# Fitting a minibinder to the loops of a cupin barrel

The surface this binder covers is mostly loop, bordered by a strand bearing a tryptophan and a short stretch of helix. It mixes nonpolar prolines, leucines and valine with positively charged lysines, and belongs to a bacterial Cupin 2 conserved barrel domain-containing protein.

Target sequence: MAKMKYSKYFLHELPEEQRKKGFGRMPSMVAYTDNDIIEGSKYFSVMLMGEEATKGPGHGPHIHQDPELLVALGTDPSNPRDLGADMEMCMGPEMESHIITESTMIWVPAKFVHAPFRILKVRRPFLFIQCQYAPKLTETALKKLVSEELRDKMIFINADGKQKE

Starting binder: MLREALEVLRRYGLLTPETEAALREVNREARKLKTEDELEDFEVAMGYFHAPFMELAEANGISEGEASRAFDEAMRGYQERVNRVFP

In silico complex, binder last:
């Protein structure tokens, strides 16, 4: 019988590897793709950030090889401009702190140092969206930008961008 | 490595005392490359160079895309050294 010929363009389920991933140590991934999942797509992830996000360690300073667009998006249908949370994003090697309380787009140039990134308070769950202009996530941790004492209190990730064959 | 990088900075109008000092730190760390520990030191120095480089490029009216290409051009020799030490 005929099947839906355009079903290949829809990703209805979270890929298995991503089901236990999220901010800090708590699963929070809602949607995910990269070129290994949908050929031609860029790294794109959506996380739902609840109160649990305030209890985990922050994400430490790092860079990516390609530009990144980050979105913090409020979920209050009567006031979606309100993030419902206090989120901190630091920019540059000097860690210029920005406290975000409204729905906000963040542009991160290729190779630009950013983070620490922390969720300080959550009044209403919000969406955090990451799009890297690359087929797979790249990330290089810069642990030495923070004191040795702080390194144990933060998450550091290294990702080389290698695609599956 | 350093002479070529300085030439690129000069050609783009991005050679100032601040960018030169940061680039010289990158050069110093590149000469120490042996293990992953020195690689991270080098990458930290790169972060301290990249930020003022991009800031100055913007102030001079250079697009982010062109600035990124100029940065990669300036760092070509350093990237080649990293690749030789860490194949």
């Amino acid at each position: 019988m005929a099947k839906m010929k355009y079903s290949k363009y829809f990703l209805h389920e979270l890929p298995e590897e991503q089901r236990k991933k999220g901010f800090g140590r708590m699963p929070s991934m809602v949607a995910y793709t990269d070129n290994d999942i949908i050929e031609g797509s860029k790294y794109f992830s959506v996380m739902l950030m609840g109160e649990e996000a305030t209890k985990g360690p922050g994400h430490g300073p790092h860079i990516h090889q390609d530009p990144e667009l980050l979105v913090a998006l409020g979920t209050d249908p009567s006031n979606p401009r309100d993030l419902g949370a206090d989120m901190e994003m630091c920019m540059g090697p000097e860690m210029e702190s920005h406290i975000i309380t409204e729905s906000t787009m963040i542009w991160v140039p290729a190779k630009f140092v950013h983070a620490p990134f922390r969720i300080l308070k959550v009044r209403r769950p919000f969406l955090f969206i990451q799009c890297q202009y690359a087929p797979k996530l790249t990330e290089t941790a810069l642990k030495k930008l923070v004191s040795e004492e702080l390194r144990d209190k933060m998450i550091f990730i290294n990702a080389d961008g290698k695609q599956k064959e | 490595m350093l002479r070529e990088a300085l030439e690129v900075l000069r050609r783009y109008g991005l050679l100032t005392p601040e960018t030169e000092a940061a680039l010289r730190e990158v050069n110093r760390e590149a000469r120490k490359l042996k293990t992953e520990d020195e690689l991270e030191d080098f990458e930290v120095a790169m972060g301290y160079f990249h930020a003022p480089f991009m800031e100055l490029a913007e102030a001079n009216g250079i697009s982010e895309g062109e600035a990124s290409r100029a940065f990669d051009e300036a760092m070509r020799g350093y990237q080649e050294r990293v690749n030789r030490v860490f194949p």

The 87-residue minibinder meets this surface with its third and fourth helices. Each trial mutates the baseline, meaning the best binder so far. All structures and effects on binding here are computed, not measured.

## 1. Position 43

Imagine changing only glutamate 43 to leucine, in helix 3. How does affinity compare?

Prediction: It is higher, and this becomes the baseline. Glutamate only grazes the target's Thr140 and Leu142, whereas leucine rests against Leu142. A nonpolar neighbour probably suits that greasy side chain better than a charge does.

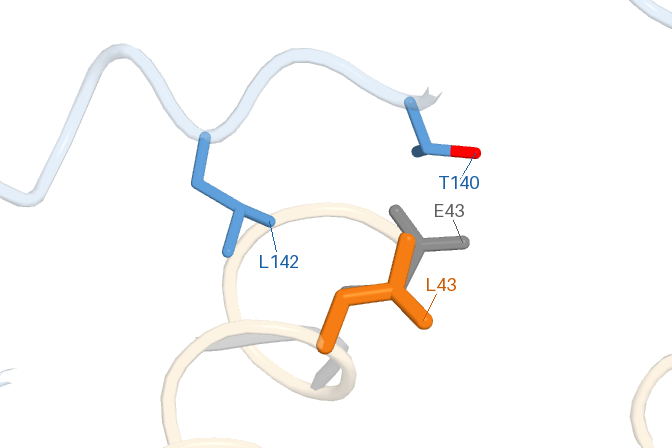
Glutamate 43 to leucine, with the old side chain gray, the new one orange, and target Thr140 and Leu142 blue. Here and below, any dashes link polar atoms that lie close in one sampled model; the text goes by what most predictions agree on, which may be fewer bonds.

## 2. Positions 41, 43, 64 and 72

Is the target held less tightly after changing aspartate 41 to glutamate, leucine 43 to phenylalanine, glutamate 64 to asparagine and aspartate 72 to serine?

Prediction: Yes, far less tightly. No reliable bound structure emerges. Salt bridges to target Lys144 and Lys111 are at stake, along with contacts to Leu142 and Trp107, so no single mutation takes the blame.

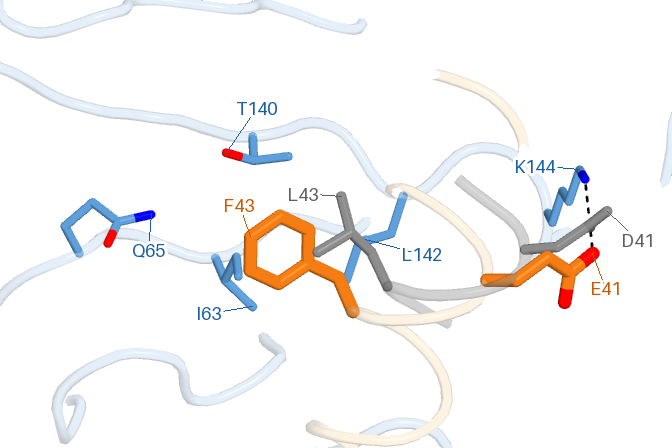
Leucine 43 to phenylalanine and aspartate 41 to glutamate, with target Thr140, Leu142 and Lys144.

## 3. Position 64

What does glutamate 64 to phenylalanine, in helix 4, do to binding?

Prediction: It impairs it severely, leaving the binder's placement uncertain. Glutamate hydrogen-bonds to target Trp107 and lies against Pro109. A phenyl ring cannot keep that bond and may be too bulky.

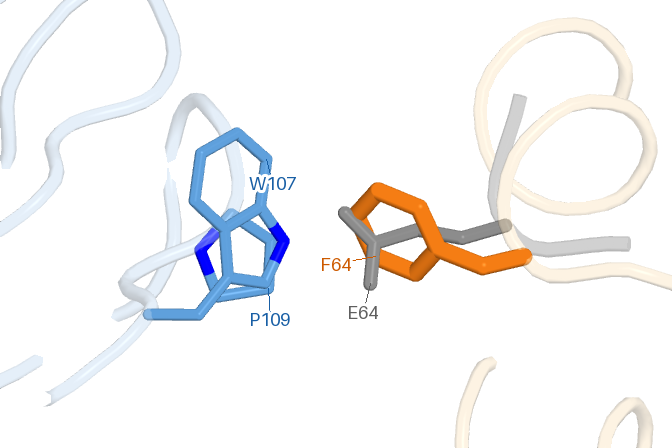
Glutamate 64 to phenylalanine, with target Trp107 and Pro109.

## 4. Position 47

Suppose the only difference is glycine 47 to alanine, in helix 3. Where does affinity land?

Prediction: Much higher, and the mutation is kept. Glycine hardly reaches target Pro93 and Val113, while alanine's methyl group settles on Val113. It probably fills a gap and may steady the helix. Nearby, binder Leu43 gains contact with target Thr140, though binder Glu40 loses some contacts.

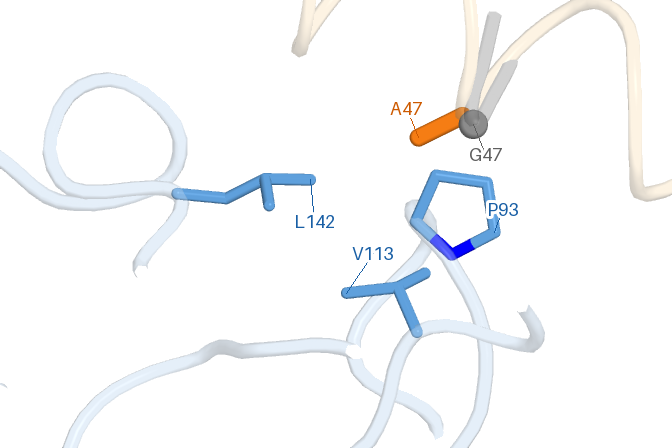
Glycine 47 to alanine, with target Pro93, Val113 and Leu142.

## 5. Positions 40, 44, 48 and 50

Does binding weaken with glutamate 40 to tryptophan, valine 44 to lysine, tyrosine 48 to valine and histidine 50 to aspartate?

Prediction: Yes, greatly, and no convincing complex forms. The original residues cover target Pro93 and Leu145 and hydrogen-bond to the target's backbone. Changing size and charge together plausibly spoils that fit.

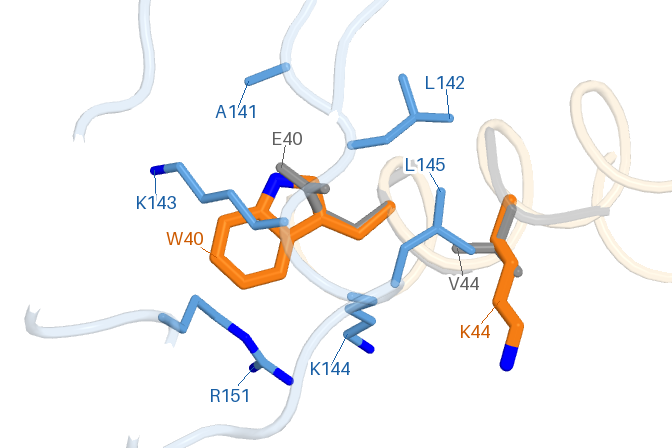
Glutamate 40 to tryptophan and valine 44 to lysine, overlaid on the earlier pose near target Lys143, Lys144 and Leu145.

## 6. Positions 40, 43, 48 and 68

How do glutamate 40 to leucine, leucine 43 to phenylalanine, tyrosine 48 to phenylalanine and serine 68 to valine affect binding?

Prediction: They harm it badly, with no dependable bound arrangement. Leucine cannot reproduce glutamate's hydrogen bond to the backbone of target Lys143, but any of these mutations could contribute.

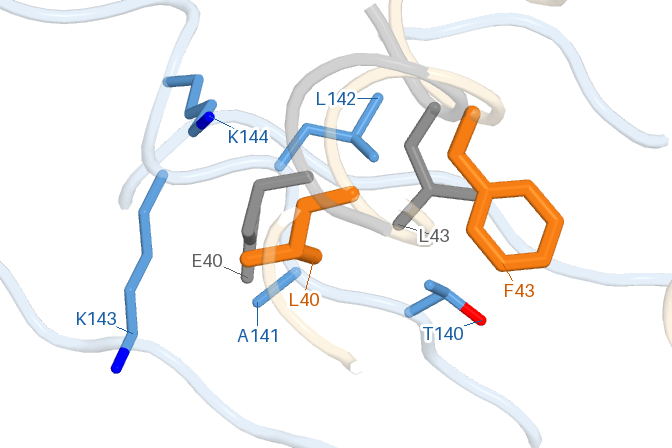
Leucine 43 to phenylalanine and glutamate 40 to leucine, with target Thr140 through Lys144.

## 7. Position 68

Picture the baseline with serine 68 to methionine, in helix 4. How does its affinity compare?

Prediction: It is far lower. Serine just brushes target Ala110, while methionine presses on both Ala110 and the target's Pro67. Binder Leu43 leaves target Thr140 and binder Glu40 regains contacts, but these shifts do not clearly explain the drop.

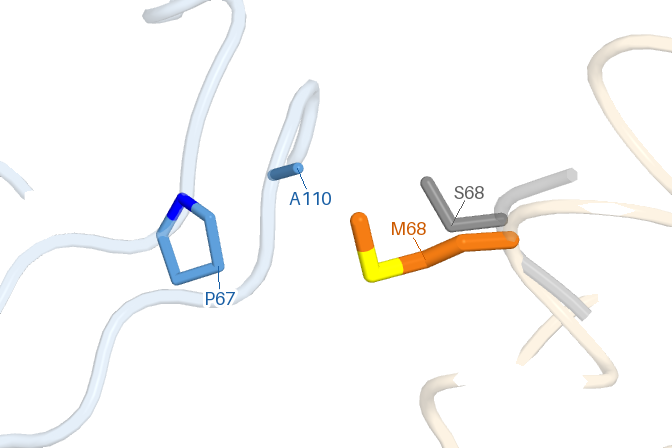
Serine 68 to methionine, with target Pro67 and Ala110.

## 8. Position 50

Does histidine 50 to phenylalanine, in helix 3, loosen the binder's hold?

Prediction: Yes, by a lot. Both rings sit against target Lys111 and Phe112, but only histidine hydrogen-bonds to the Ala110 backbone. Binder Glu40 and Leu43 also lose contacts, suggesting that this bond helps position the helix.

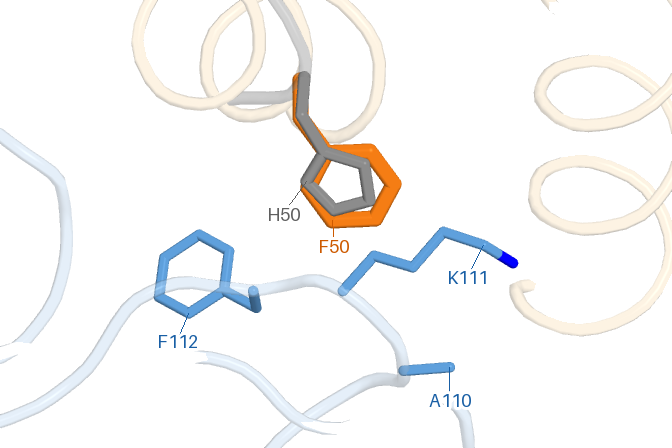
Histidine 50 to phenylalanine, with target Ala110, Lys111 and Phe112.

## 9. Position 72

What does aspartate 72 to glutamine, in helix 4, mean for binding?

Prediction: A large loss, with no trustworthy placement. Aspartate forms a salt bridge with target Lys111. Neutral glutamine cannot, so the charge probably matters.

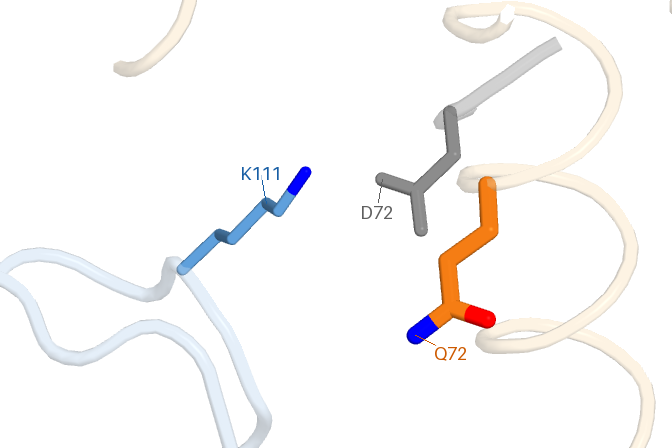
Aspartate 72 to glutamine, with target Lys111.

## 10. Positions 37, 59, 60 and 68

Imagine combining aspartate 37 to asparagine, alanine 59 to glutamate, asparagine 60 to arginine and serine 68 to aspartate. What happens to affinity?

Prediction: It rises, and all four join the baseline. Binder Asp68 adds a salt bridge to target Lys111. Position 37 keeps its backbone hydrogen bond to target Lys144 and trades its salt bridge for a hydrogen bond. Positions 59 and 60 make no lasting target contact, and binder Glu40 loses its bond to target Lys143. The new charge pair may drive the gain, but it is not tested alone.

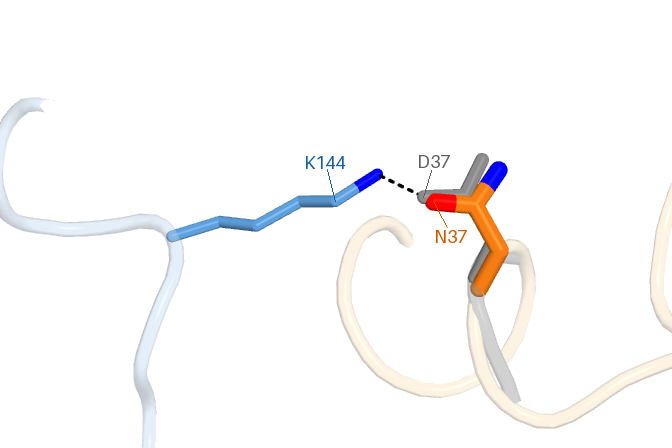
Aspartate 37 to asparagine, with target Lys144.

## 11. Position 40

Is binding weaker after glutamate 40 to alanine, in helix 3?

Prediction: Yes, much weaker, and the complex becomes ill-defined. Glutamate lies along target Lys144. Alanine gives up both reach and a negative charge that likely complements the lysine.

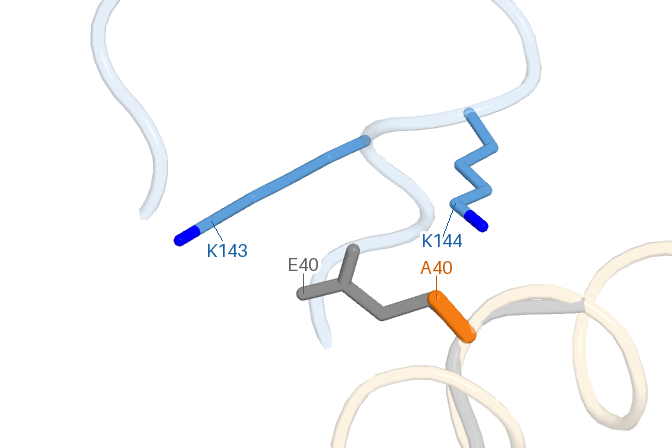
Glutamate 40 to alanine, overlaid on the earlier pose near target Lys143 and Lys144.

## 12. Positions 40, 41, 43 and 47

What do glutamate 40 to aspartate, aspartate 41 to glutamate, leucine 43 to glutamine and alanine 47 to lysine do to binding?

Prediction: They impair it sharply, leaving no clear binding mode. One possible cause is that polar side chains replace those facing the target's nonpolar Leu142 and Val113.

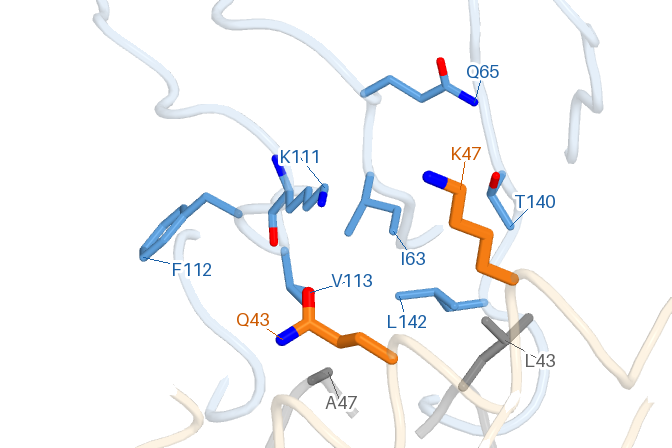
Leucine 43 to glutamine and alanine 47 to lysine, with target Val113, Thr140 and Leu142.

## 13. Positions 40, 48, 68 and 72

Consider glutamate 40 to aspartate, tyrosine 48 to phenylalanine, aspartate 68 to glutamate and aspartate 72 to glutamate. How does affinity compare with the baseline?

Prediction: It is much lower. Contacts with target Lys144, Pro93 and Leu145 survive, as do the salt bridges to Lys111, so the contacts do not explain why these conservative swaps cost so much.

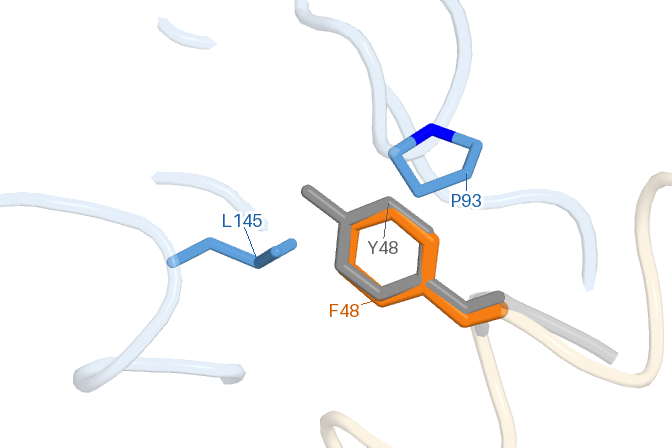
Tyrosine 48 to phenylalanine, with target Pro93 and Leu145.

## 14. Position 64

Is the target bound less tightly after glutamate 64 to alanine?

Prediction: Yes, though the loss is smaller than with phenylalanine. Alanine drops the hydrogen bond to target Trp107 and the packing against Trp107 and Pro109. An empty space here may be easier to tolerate than a bulky ring.

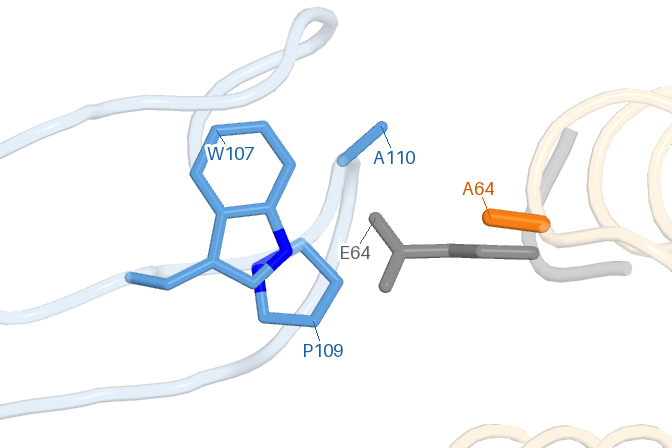
Glutamate 64 to alanine, with target Trp107, Pro109 and Ala110.

## 15. Positions 43, 47, 48 and 51

How does binding respond to leucine 43 to lysine, alanine 47 to glycine, tyrosine 48 to histidine and alanine 51 to glycine?

Prediction: It suffers heavily, and the binder cannot be placed reliably. The original residues cover target Leu142, Val113, Leu145 and Pro93. The replacements likely erode this nonpolar face, and the glycines may loosen helix 3.

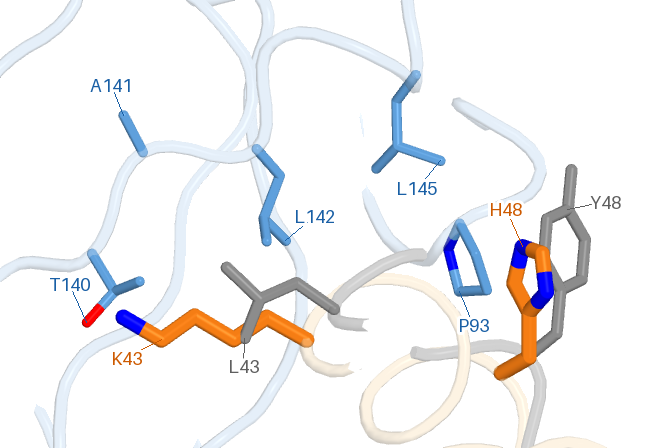
Leucine 43 to lysine and tyrosine 48 to histidine, with target Pro93, Leu142 and Leu145.

## 16. Position 40

Suppose the sole change is glutamate 40 to tryptophan. Where does affinity stand?

Prediction: Far below the baseline, with no credible bound structure. Large tryptophan fares poorly just as small alanine does, suggesting that the spot beside target Lys144 favors glutamate's charge or slender shape.

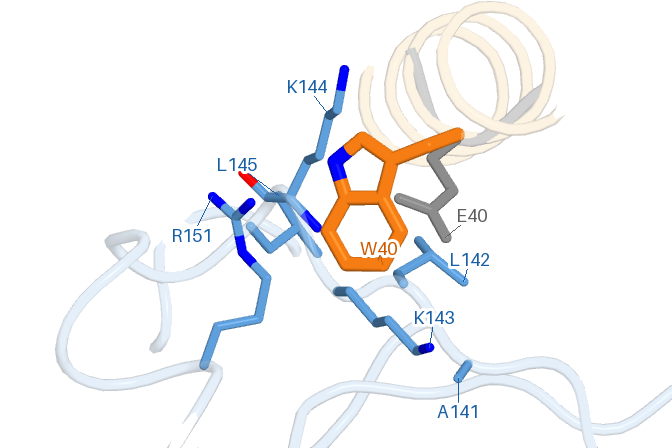
Glutamate 40 to tryptophan, overlaid on the earlier pose near target Leu142, Lys143 and Lys144.

## 17. Position 41

Does aspartate 41 to valine, in helix 3, weaken the grip?

Prediction: Yes, greatly. Valine still touches target Lys144 but forfeits the salt bridge, and binder Leu43 loses target Thr140. Packing alone apparently cannot replace the charge pair.

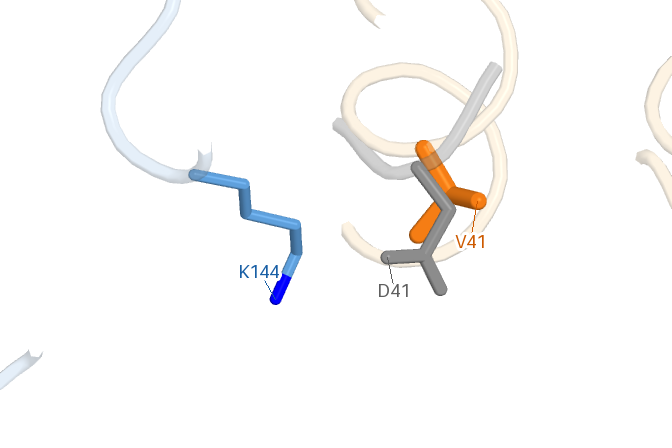
Aspartate 41 to valine, with target Lys144.

## What this target wants

The best design comes from trial 10 and is predicted to bind far better than the start. Its new residues are Asn37, Leu43, Ala47, Glu59, Arg60 and Asp68.

Final binder: MLREALEVLRRYGLLTPETEAALREVNREARKLKTENELEDFLVAMAYFHAPFMELAEERGISEGEADRAFDEAMRGYQERVNRVFP

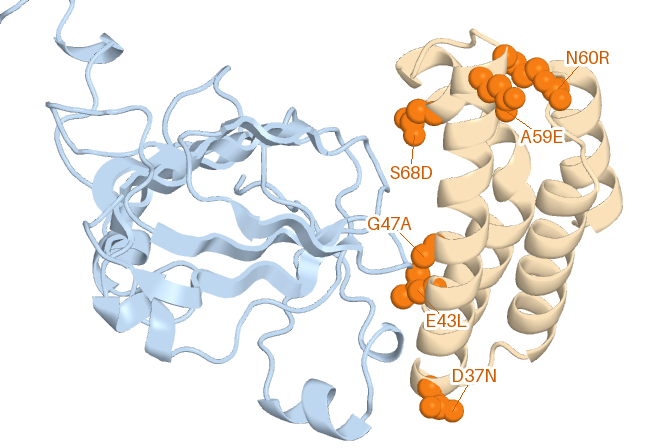
The final complex, with the target pale blue, the binder pale orange and side chains that differ from the start as orange spheres.

The predictions favor a closely fitted nonpolar face on helix 3. Binder Leu43 against target Leu142 and binder Ala47 against target Val113 each help as single mutations. The binder's Val44, Tyr48 and Ala51 cover target Leu145 and Pro93, though they are only changed in groups.

Around that face, the predictions favor specific polar partners: binder Glu40 and Asp41 beside target Lys144, and binder Asp72, probably with Asp68, beside target Lys111. Binder Asn37 also hydrogen-bonds to Lys144. The binder's His50 and Glu64 supply hydrogen bonds to the target's Ala110 backbone and Trp107, respectively.

The modelled results argue against neutralizing the acids at 40, 41 and 72, removing the hydrogen bonds at 50 and 64, or placing methionine at 68. Charges within the nonpolar face also look unfavorable, and even conservative swaps can be costly in combination.